Edits to a nanobody against the TNase-like domain of endonuclease C19F8.04c

The target was the TNase-like domain of the probable endonuclease C19F8.04c from Schizosaccharomyces pombe. The modelled site spanned strands, helices and loops, and mixed charged, polar and nonpolar residues.

Target sequence: KTMFGYVTRVGDGDNFRFYHTPGGRLLGWHWLRKVPCSRSDLSNETISVRLAGIDAPESAHFGKQEQPYALEAKEFLHNKLYHKSVRIIPLKIDRYARLVAGVQYYPIPHFFWKKDIGPQMIRKGLAVVYEGSDGVFCPTKKECLLALEIVAKKKKLSLWSQ

Starting nanobody (VHH) sequence: EVQLLESGGGEVQPGGSLRLSCAASGFTVRSNYMSWYRQAPGKQREWVSEILFNGEIAYAESVKGRFTISRDNAKNTLYLQMSSLRAEDTAVYYCAKEDTNPKYPGLLHWGQGTLVTVKP

In silico complex, binder last:
């Protein structure tokens, strides 16, 4: 099953907050029904989504320093998703009560062509393939992500430039 | 540890101007969603303005055209320039930073606030 929604906040390069818009823009979201825009309006009505299959560098938290390329990964995800409608494929709930999902965006506005965001981040060296035993991979298979990761490593992009 | 220290409040006549500052430590303003809120006596705290880490800015309708949010990344400081002040702008103004803890997405860290009083 898939869900449509509107990205209201980007956390790190592998997570965001999502306001569920059943029926998407076809049912008049943004035209006839206003999506809430203020933080106080959205705090209880949004879902935390975690990108399946990838691991992006983390922002600083709990006394930990920001990892290299965390801002760049966050900017990439923000530029693609922030204040845009996306399609997600829910897979499971993680220990932080986040919805782990495949995430697809629409690179051409008002067009049905969609792309999986995970591979785009791997291609740029802004995320690595998730290696935990609890990993889930959809819609892009783990083997595909690993192949993209190898290419990013060879090109010494971003995370691999060290 | 996250610390936010607001300053620049005071008394002002209607139509006057004030500039609020928020000195931040324990994190970088550049990398975060930063915002201003206010709380008038007896009312709920309300959102005023935000500046995203990529520089995008938004304002509440009640302050558009009168308030300007900005930041100085070198000084790690957030600002709110308020002009054409009105009696309804009287409130304690708070600087806020969104928590990056994946366990508590959306939780805000607040400063202690700075009082702005617009005399009738």
């Amino acid at each position: 099953k898939t869900m449509f929604g509107y990205v209201t906040r980007v956390g790190d390069g592998d997570n965001f907050r999502f306001y569920h818009t059943p029926g998407g823009r076809l049912l008049g979201w943004h035209w006839l029904r206003k999506v809430p825009c203020s933080r106080s309006d959205l705090s209880n009505e949004t879902i935390s989504v975690r990108l399946a299959g990838i691991d992006a560098p983390e922002s600083a938290h709990f006394g930990k320093q920001e990892q290299p390329y965390a801002l760049e990964a966050k900017e990439f995800l923000h530029n693609k998703l922030y204040h845009k409608s996306v399609r997600i494929i829910p897979l499971k709930i993680d220990r932080y009560a986040r919805l782990v999902a495949g995430v697809q965006y629409y690179p051409i506005p008002h067009f049905f062509w969609k792309k999986d965001i995970g591979p785009q981040m791997i291609r740029k060296g802004l995320a690595v393939v998730y290696e935990g035993s609890d990993g889930v991979f959809c819609p892009t298979k783990k083997e595909c992500l690993l192949a993209l990761e190898i290419v990013a490593k060879k090109k010494k992009l971003s995370l691999w430039s060290q | 540890e996250v610390q936010l220290l607001e300053s620049g409040g005071g008394e002002v006549q209607p139509g006057g101007s004030l500039r609020l500052s928020c000195a931040a430590s324990g994190f970088t303003v550049r990398s975060n969603y930063m915002s201003w809120y206010r709380q008038a006596p007896g009312k709920q705290r309300e959102w005023v303005s935000e500046i995203l880490f990529n520089g995008e800015i938004a304002y509440a309708e009640s302050v558009k055209g009168r308030f300007t949010i900005s930041r100085d990344n070198a000084k790690n400081t957030l600002y709110l320039q308020m002009s054409s002040l009105r009696a309804e702008d009287t409130a304690v103004y708070y600087c806020a930073k969104e928590d990056t803890n994946p366990k508590y997405p959306g939780l805000l860290h607040w400063g202690q606030g700075t009082l702005v009083t617009v005399k009738p």

All structures and binding outcomes described here were computed, and none was measured. Residues were numbered sequentially along each chain, without an antibody numbering scheme. Every edit was made in the binder, and each variant was compared with its parent sequence, the best design up to that point. The starting design could not be placed reliably on the target, so its contacts were unknown.

Variant 1. Phe53Glu/Asn101Tyr/Leu108Glu changed one CDR2 and two CDR3 residues, none with known contacts. Once these edits were introduced, the predicted interaction weakened. The binding mode remained unresolved. Trading hydrophobic side chains for acids may have been costly, but no single edit could be blamed.

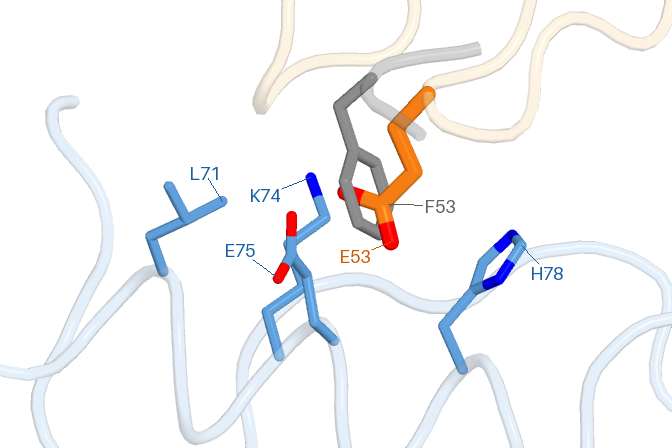
Phe53Glu is shown with target Leu71, Lys74, Glu75 and His78, with the old side chain in gray, the new one in orange and target residues in blue. Dashes in these pictures mark polar contacts in a single prediction; the text goes by what most predictions agree on, which may be fewer bonds.

Variant 2. Ser31Ala removed a hydroxyl from a CDR1 residue whose partners were unknown. The model suggested that affinity stayed about where it was, and the edit was not kept. The Ala31 backbone hydrogen-bonded to target Lys74, an interaction that needs no hydroxyl.

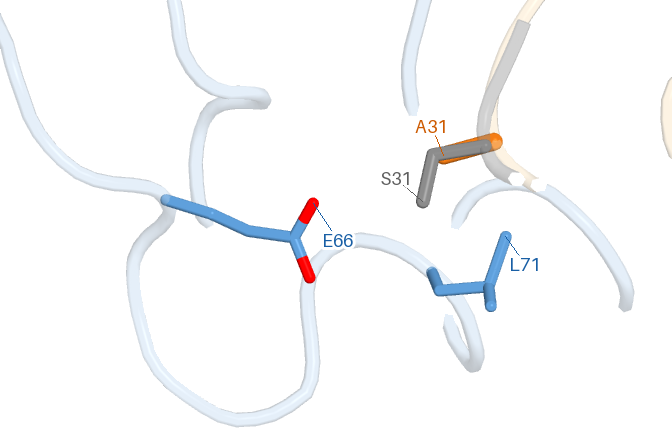
Ser31Ala is shown with target Glu66 and Leu71.

Variant 3. Tyr33Arg replaced a CDR1 aromatic residue, also without assigned contacts, with a flexible cation. This binder was predicted to be looser than the parent sequence. No dependable pose emerged to explain why.

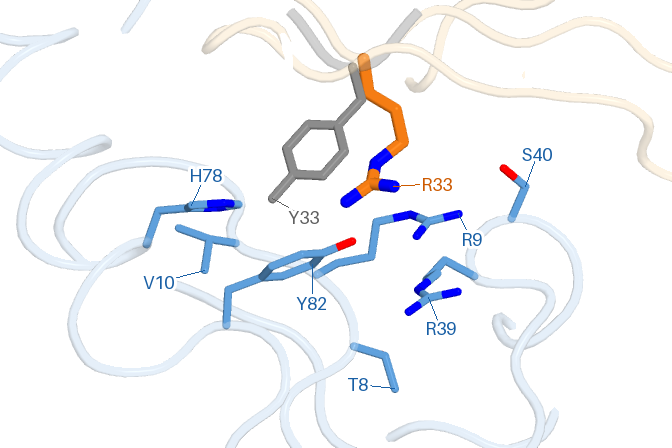
Tyr33Arg is shown with target residues including Arg9, Val10, Arg39 and His78.

Variant 4. Phe53Tyr added a hydroxyl to a CDR2 ring whose surroundings were undetermined. With this edit, the computed interaction weakened. Placement stayed uncertain, but the result suggested that this position preferred a nonpolar ring.

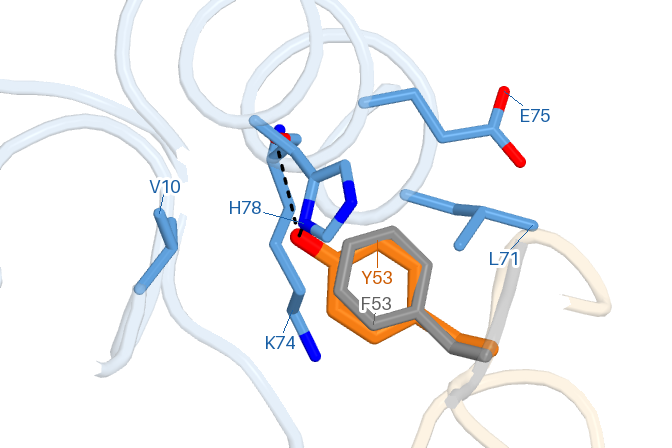
Phe53Tyr is shown with target Val10, Leu71, Lys74, Glu75 and His78.

Variant 5. Lys103Thr shortened and neutralized a CDR3 side chain with no established partner. The model left affinity essentially unchanged, and the parent sequence was retained. No contacts could be assigned, though the charge appeared dispensable in this background.

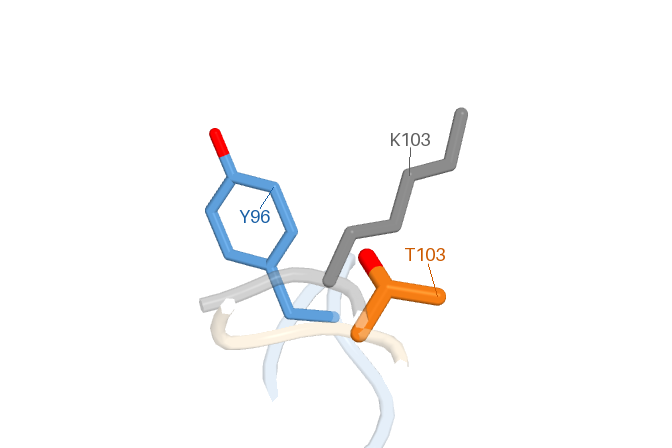
Lys103Thr is shown with target Tyr96.

Variant 6. Thr100Asp/Pro102Phe/Pro105Glu altered three CDR3 residues whose contacts were unknown. The binder was predicted to be slightly tighter, and it became the parent sequence. It now had a defined pose. Asp100 formed a backbone-to-backbone hydrogen bond with target Asp12 and also hydrogen-bonded to Ser59. Phe102 lay against target Gly11, Asn15, Phe16 and Arg17, whereas Glu105 found no lasting partner. Removing the prolines may have let the loop fit the strands, where glycine leaves room for a ring, but the edits were not tested separately.

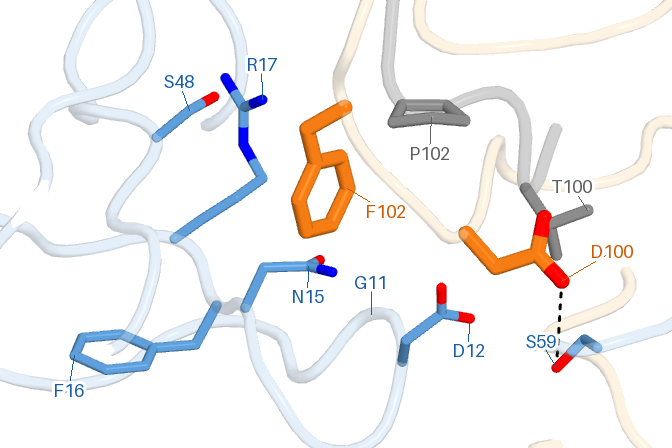
Pro102Phe and Thr100Asp are shown with target residues including Gly11, Asp12, Phe16, Arg17 and Ser59.

Variant 7. Ser31Glu/Asp100Tyr/Phe102Trp enlarged three interface residues. The Ser31 backbone had bonded to target Lys74, Asp100 had engaged Asp12 and Ser59, and Phe102 had covered the patch around Gly11. Once the edits were made, the modelled interaction weakened. The pose was no longer reliable, possibly because the bulkier side chains crowded a close fit.

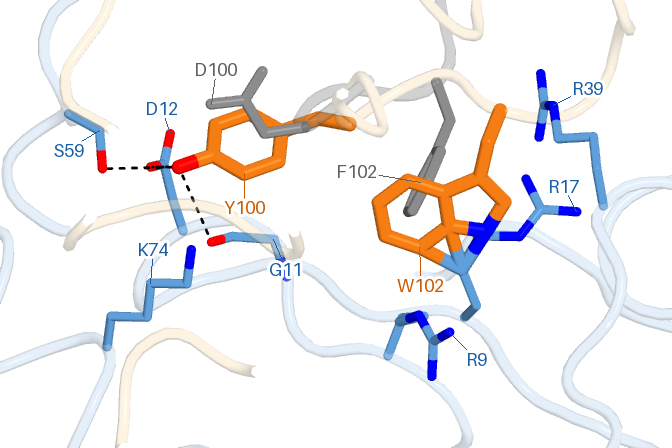
Phe102Trp and Asp100Tyr are shown with target residues including Gly11, Asp12, Arg17 and Ser59, with the old binder laid onto the new pose.

Variant 8. Glu50Met neutralized a CDR2 residue that had formed salt bridges with target Arg9 and Arg39. The model suggested lower affinity than before. The binder lost its defined placement, plausibly because methionine could not compensate the charge of these arginines.

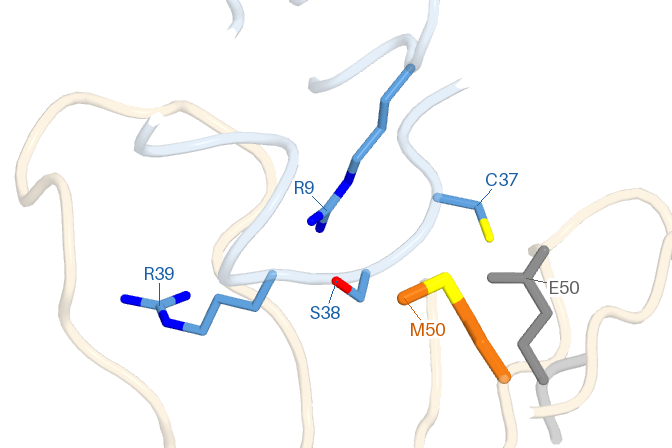
Glu50Met is shown with target Arg9, Cys37, Ser38 and Arg39.

Variant 9. Asn54Thr changed a CDR2 residue that had only grazed target His78. Predicted binding was on par with the parent sequence, which was retained. Thr54 packed against His78, binder Glu56 hydrogen-bonded to it, and binder Asn101 engaged target His61. However, binder Asn101, Tyr104 and Leu107 lost contacts with target Arg98, Tyr96 and Arg17, respectively, so gains and losses may have cancelled.

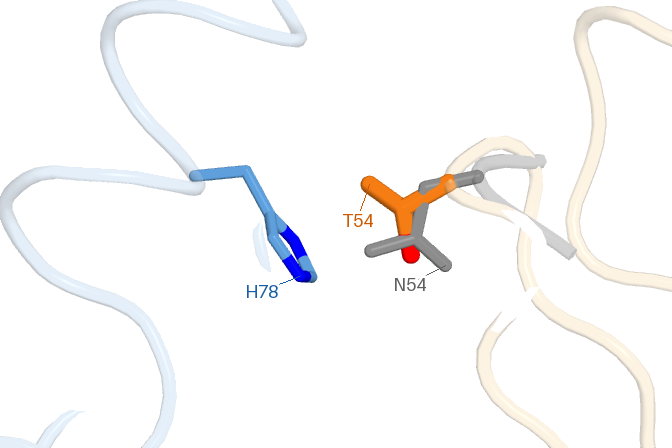
Asn54Thr is shown with target His78.

Variant 10. Thr28His/Asn101Thr/Phe102Tyr spanned CDR1 and CDR3. Thr28 had brushed target Glu66, the Asn101 backbone had bonded to target Arg98, and Phe102 had rested on the Gly11 patch. With these edits in place, the predicted interaction weakened. No trustworthy pose remained. A branched threonine at position 101 might have distorted the loop, but the cause was not isolated.

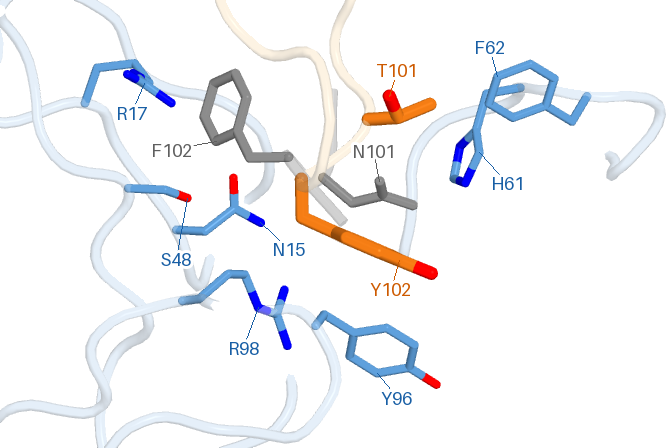
Phe102Tyr and Asn101Thr are shown with target residues including Arg17, His61, Tyr96 and Arg98.

Variant 11. Thr28Lys/Glu50Trp replaced a marginal neighbor of target Glu66 and the acid paired with target Arg9 and Arg39. The model suggested that affinity was probably lower. The binding geometry became uncertain, as in variant 8, which was consistent with a need for the carboxylate at position 50.

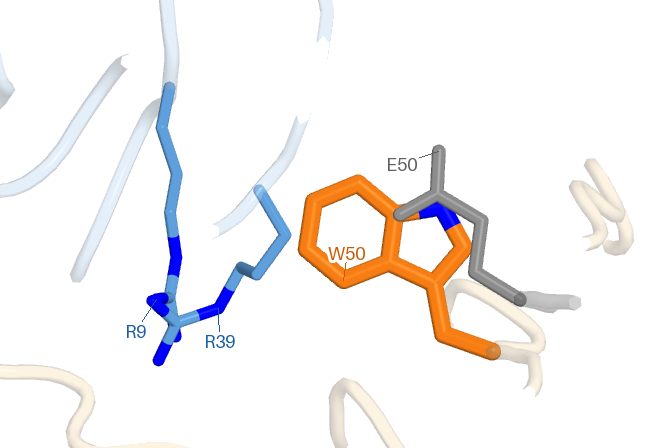
Glu50Trp is shown with target Arg9 and Arg39.

Variant 12. Tyr33Trp enlarged a CDR1 ring that had packed against target Arg9 and Lys74 and hydrogen-bonded to the Val10 backbone. The binder was predicted to be looser than the parent sequence. It had no well-defined pose, and tryptophan, being wider and lacking the hydroxyl, presumably could not reproduce the tyrosine's fit.

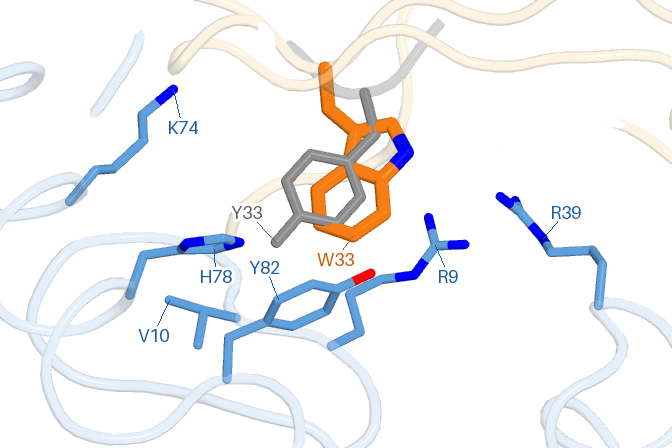
Tyr33Trp is shown with target residues including Arg9, Val10, Lys74 and His78.

Variant 13. Gly106Asp added an acidic side chain at a CDR3 position with no persistent target contact. Once it was introduced, the predicted interaction strengthened, and the edit was carried forward. Asp106 had no persistent contact either, although binder Phe102 gained packing against target Ser48. Replacing a flexible glycine may have steadied the loop and so seated that ring better.

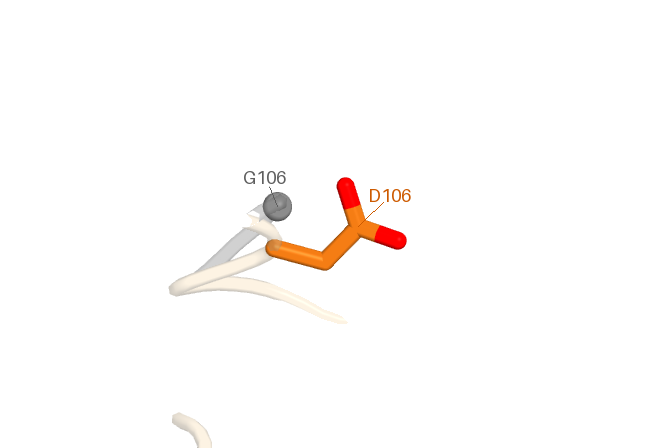
Gly106Asp is shown, with no target residue close enough to be drawn.

Variant 14. Leu52Trp/Phe102Tyr changed a CDR2 residue that had touched target Tyr82 and the CDR3 ring lying on target Gly11, Asn15, Phe16, Arg17 and Ser48. The model suggested higher affinity than before, and both edits were kept. Trp52 reached target Arg9 and His78 as well as Tyr82. Tyr102 stayed on Gly11, Phe16 and Arg17, and its backbone hydrogen-bonded to Ser48. Meanwhile, binder Tyr33 gave up packing on target Val10 and Lys74 and a hydrogen bond to His78. The broad indole may have outweighed those losses, but neither edit was isolated. Phe102Tyr, also present in variant 10, was at least tolerated here.

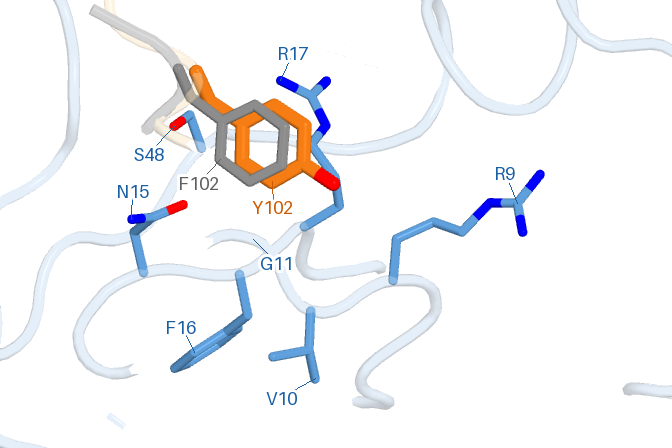
Phe102Tyr is shown with target residues including Gly11, Phe16, Arg17 and Ser48.

Variant 15. Thr28Gln lengthened the CDR1 residue that had skimmed target Glu66. Computed binding was level with the parent sequence, and the edit was dropped. Gln28 packed against Glu66, and binder Arg30 formed a salt bridge with it. Binder Phe27 and Tyr33 gained packing on target Ala60 and Val10, respectively, while binder Leu107 left target Arg17. The added contacts apparently brought little net benefit.

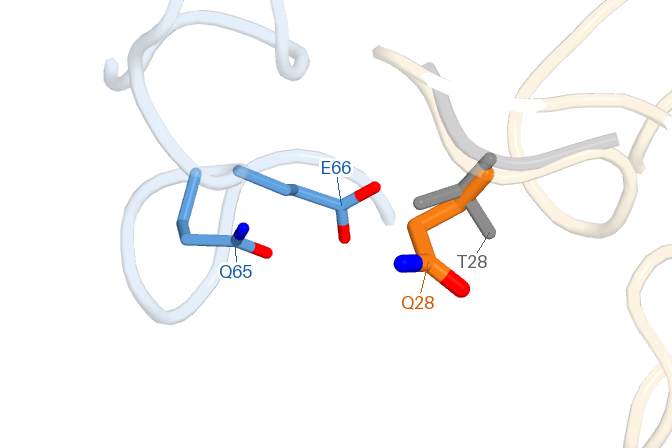
Thr28Gln is shown with target Gln65 and Glu66.

Variant 16. Ala58Asn placed an amide at a CDR2 position that had made no stable contact with the target. With this edit, the modelled interaction strengthened, and the variant became the parent sequence. Asn58 likewise made no stable contact, so the contacts did not explain the gain.

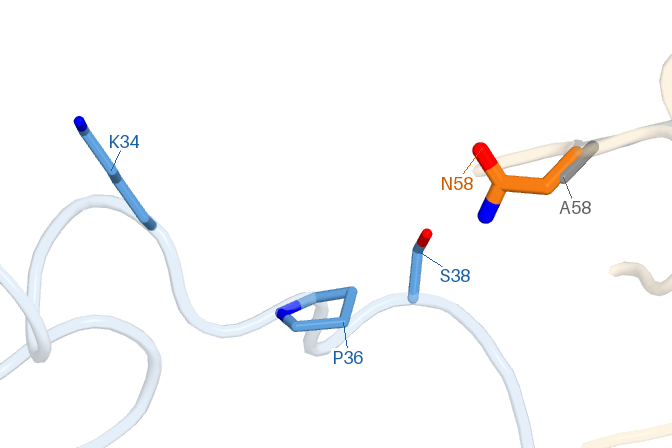
Ala58Asn is shown with target Lys34, Pro36 and Ser38.

Variant 17. Tyr33Glu/Glu50Trp/Asp100Leu edited all three CDRs. Tyr33 had contacted target Arg9 and the Val10 backbone, and Glu50 had paired with Arg9. Asp100 had packed against target Ser59 and Asp12, bonding to the latter's backbone despite their like charges. The model put affinity far lower than before. No reliable pose was found, probably because several central interactions were disturbed together, outweighing any relief of charge repulsion.

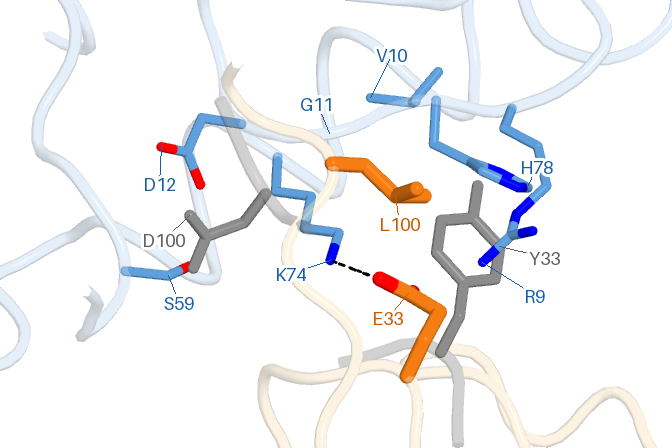
Asp100Leu and Tyr33Glu are shown with target residues including Arg9, Val10, Asp12 and Ser59.

Variant 18. Tyr33Phe/Phe53Tyr/Tyr102Ser changed an aromatic residue in each CDR. On the target, Tyr33 had engaged Arg9 and Val10, Phe53 had lain on helical Leu71, Lys74, Glu75 and His78, and Tyr102 had covered the Gly11 patch. The binder was predicted to be far looser than the parent sequence. The pose shifted: Phe33 packed on Arg9 and Gly11, Tyr53 took over the bond to the Val10 backbone, and Ser102 bonded to the backbone of target Tyr96. Binder Asp100 lost its backbone pairing with Asp12, among other losses. New CDR2 contacts with target His78 and Tyr82 apparently could not offset the missing ring and rearranged hydrogen bonds.

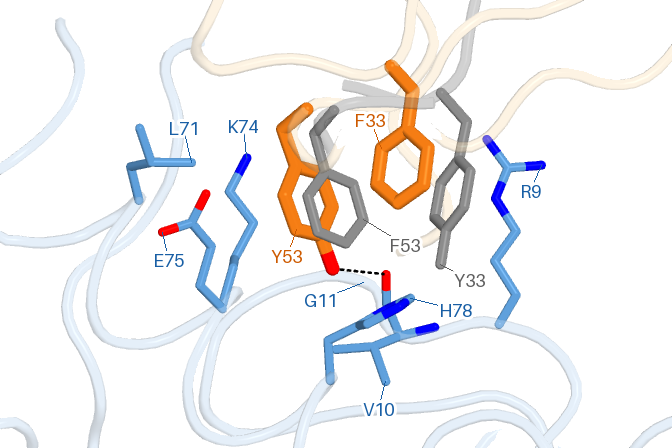
Phe53Tyr and Tyr33Phe are shown with target residues including Arg9, Val10, Leu71, Lys74 and Glu75.

Variant 19. Glu98Asp shortened a CDR3 acid that had packed against target Arg9 and formed a salt bridge with it. Once the edit was introduced, the predicted interaction weakened greatly. Asp98 formed salt bridges with both Arg9 and Arg39, and its packing moved to Arg39. Despite some new packing elsewhere, binder Arg30, Ser31 and Trp47 lost contacts with target Leu71, Glu66 and Arg39, respectively. The shorter side chain may have pulled the interface out of alignment, implying that reach mattered even with charge conserved.

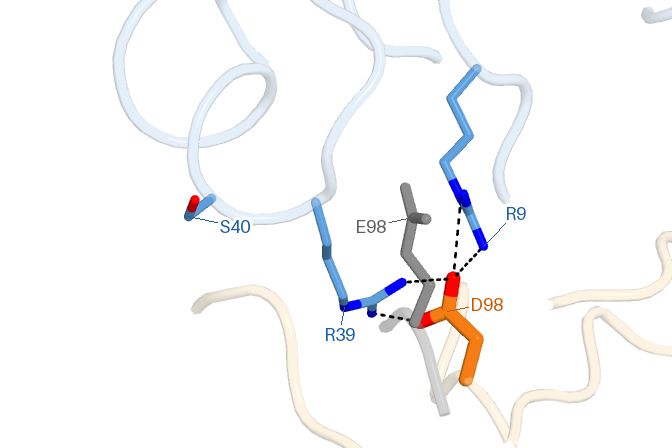
Glu98Asp is shown with target Arg9, Arg39 and Ser40.

The best design overall was variant 16, which carried Leu52Trp/Ala58Asn/Thr100Asp/Pro102Tyr/Pro105Glu/Gly106Asp. It was predicted to bind far better than the starting design, and its interface was modelled with moderate confidence.

Final sequence: EVQLLESGGGEVQPGGSLRLSCAASGFTVRSNYMSWYRQAPGKQREWVSEIWFNGEINYAESVKGRFTISRDNAKNTLYLQMSSLRAEDTAVYYCAKEDDNYKYEDLLHWGQGTLVTVKP

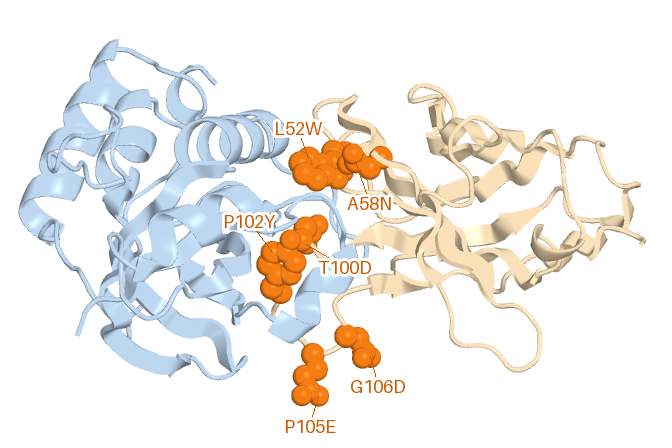
The whole final complex is shown with the target in pale blue, the binder in pale orange and side chains that differ from the start as orange spheres.

The predictions favored a binder that surrounded target Arg9 with acids and aromatic rings. Glutamates at binder positions 50 and 98 supplied the salt bridges, Tyr33 added packing and a hydrogen bond to the target Val10 backbone, and Trp52 spanned from Arg9 to target His78 and Tyr82. The helical surface from target Leu71 to His78 suited the nonpolar ring of binder Phe53, supported by binder Arg30, Ser31 and Asn54.

In CDR3, the favored designs laid phenylalanine or tyrosine at position 102 over target Gly11, Phe16 and Arg17, and paired the Asp100 backbone with target Asp12, although both positions were only edited in combination with others. Binder Asp106 and Asn58 improved predicted binding without steady contacts of their own, while single edits at positions 28, 31, 54 and 103 made little difference.

The predictions disfavored neutralizing Glu50, shortening Glu98, replacing Tyr33 and making Phe53 more polar, as well as combinations that put a bulky residue at position 100 or tryptophan or serine at 102.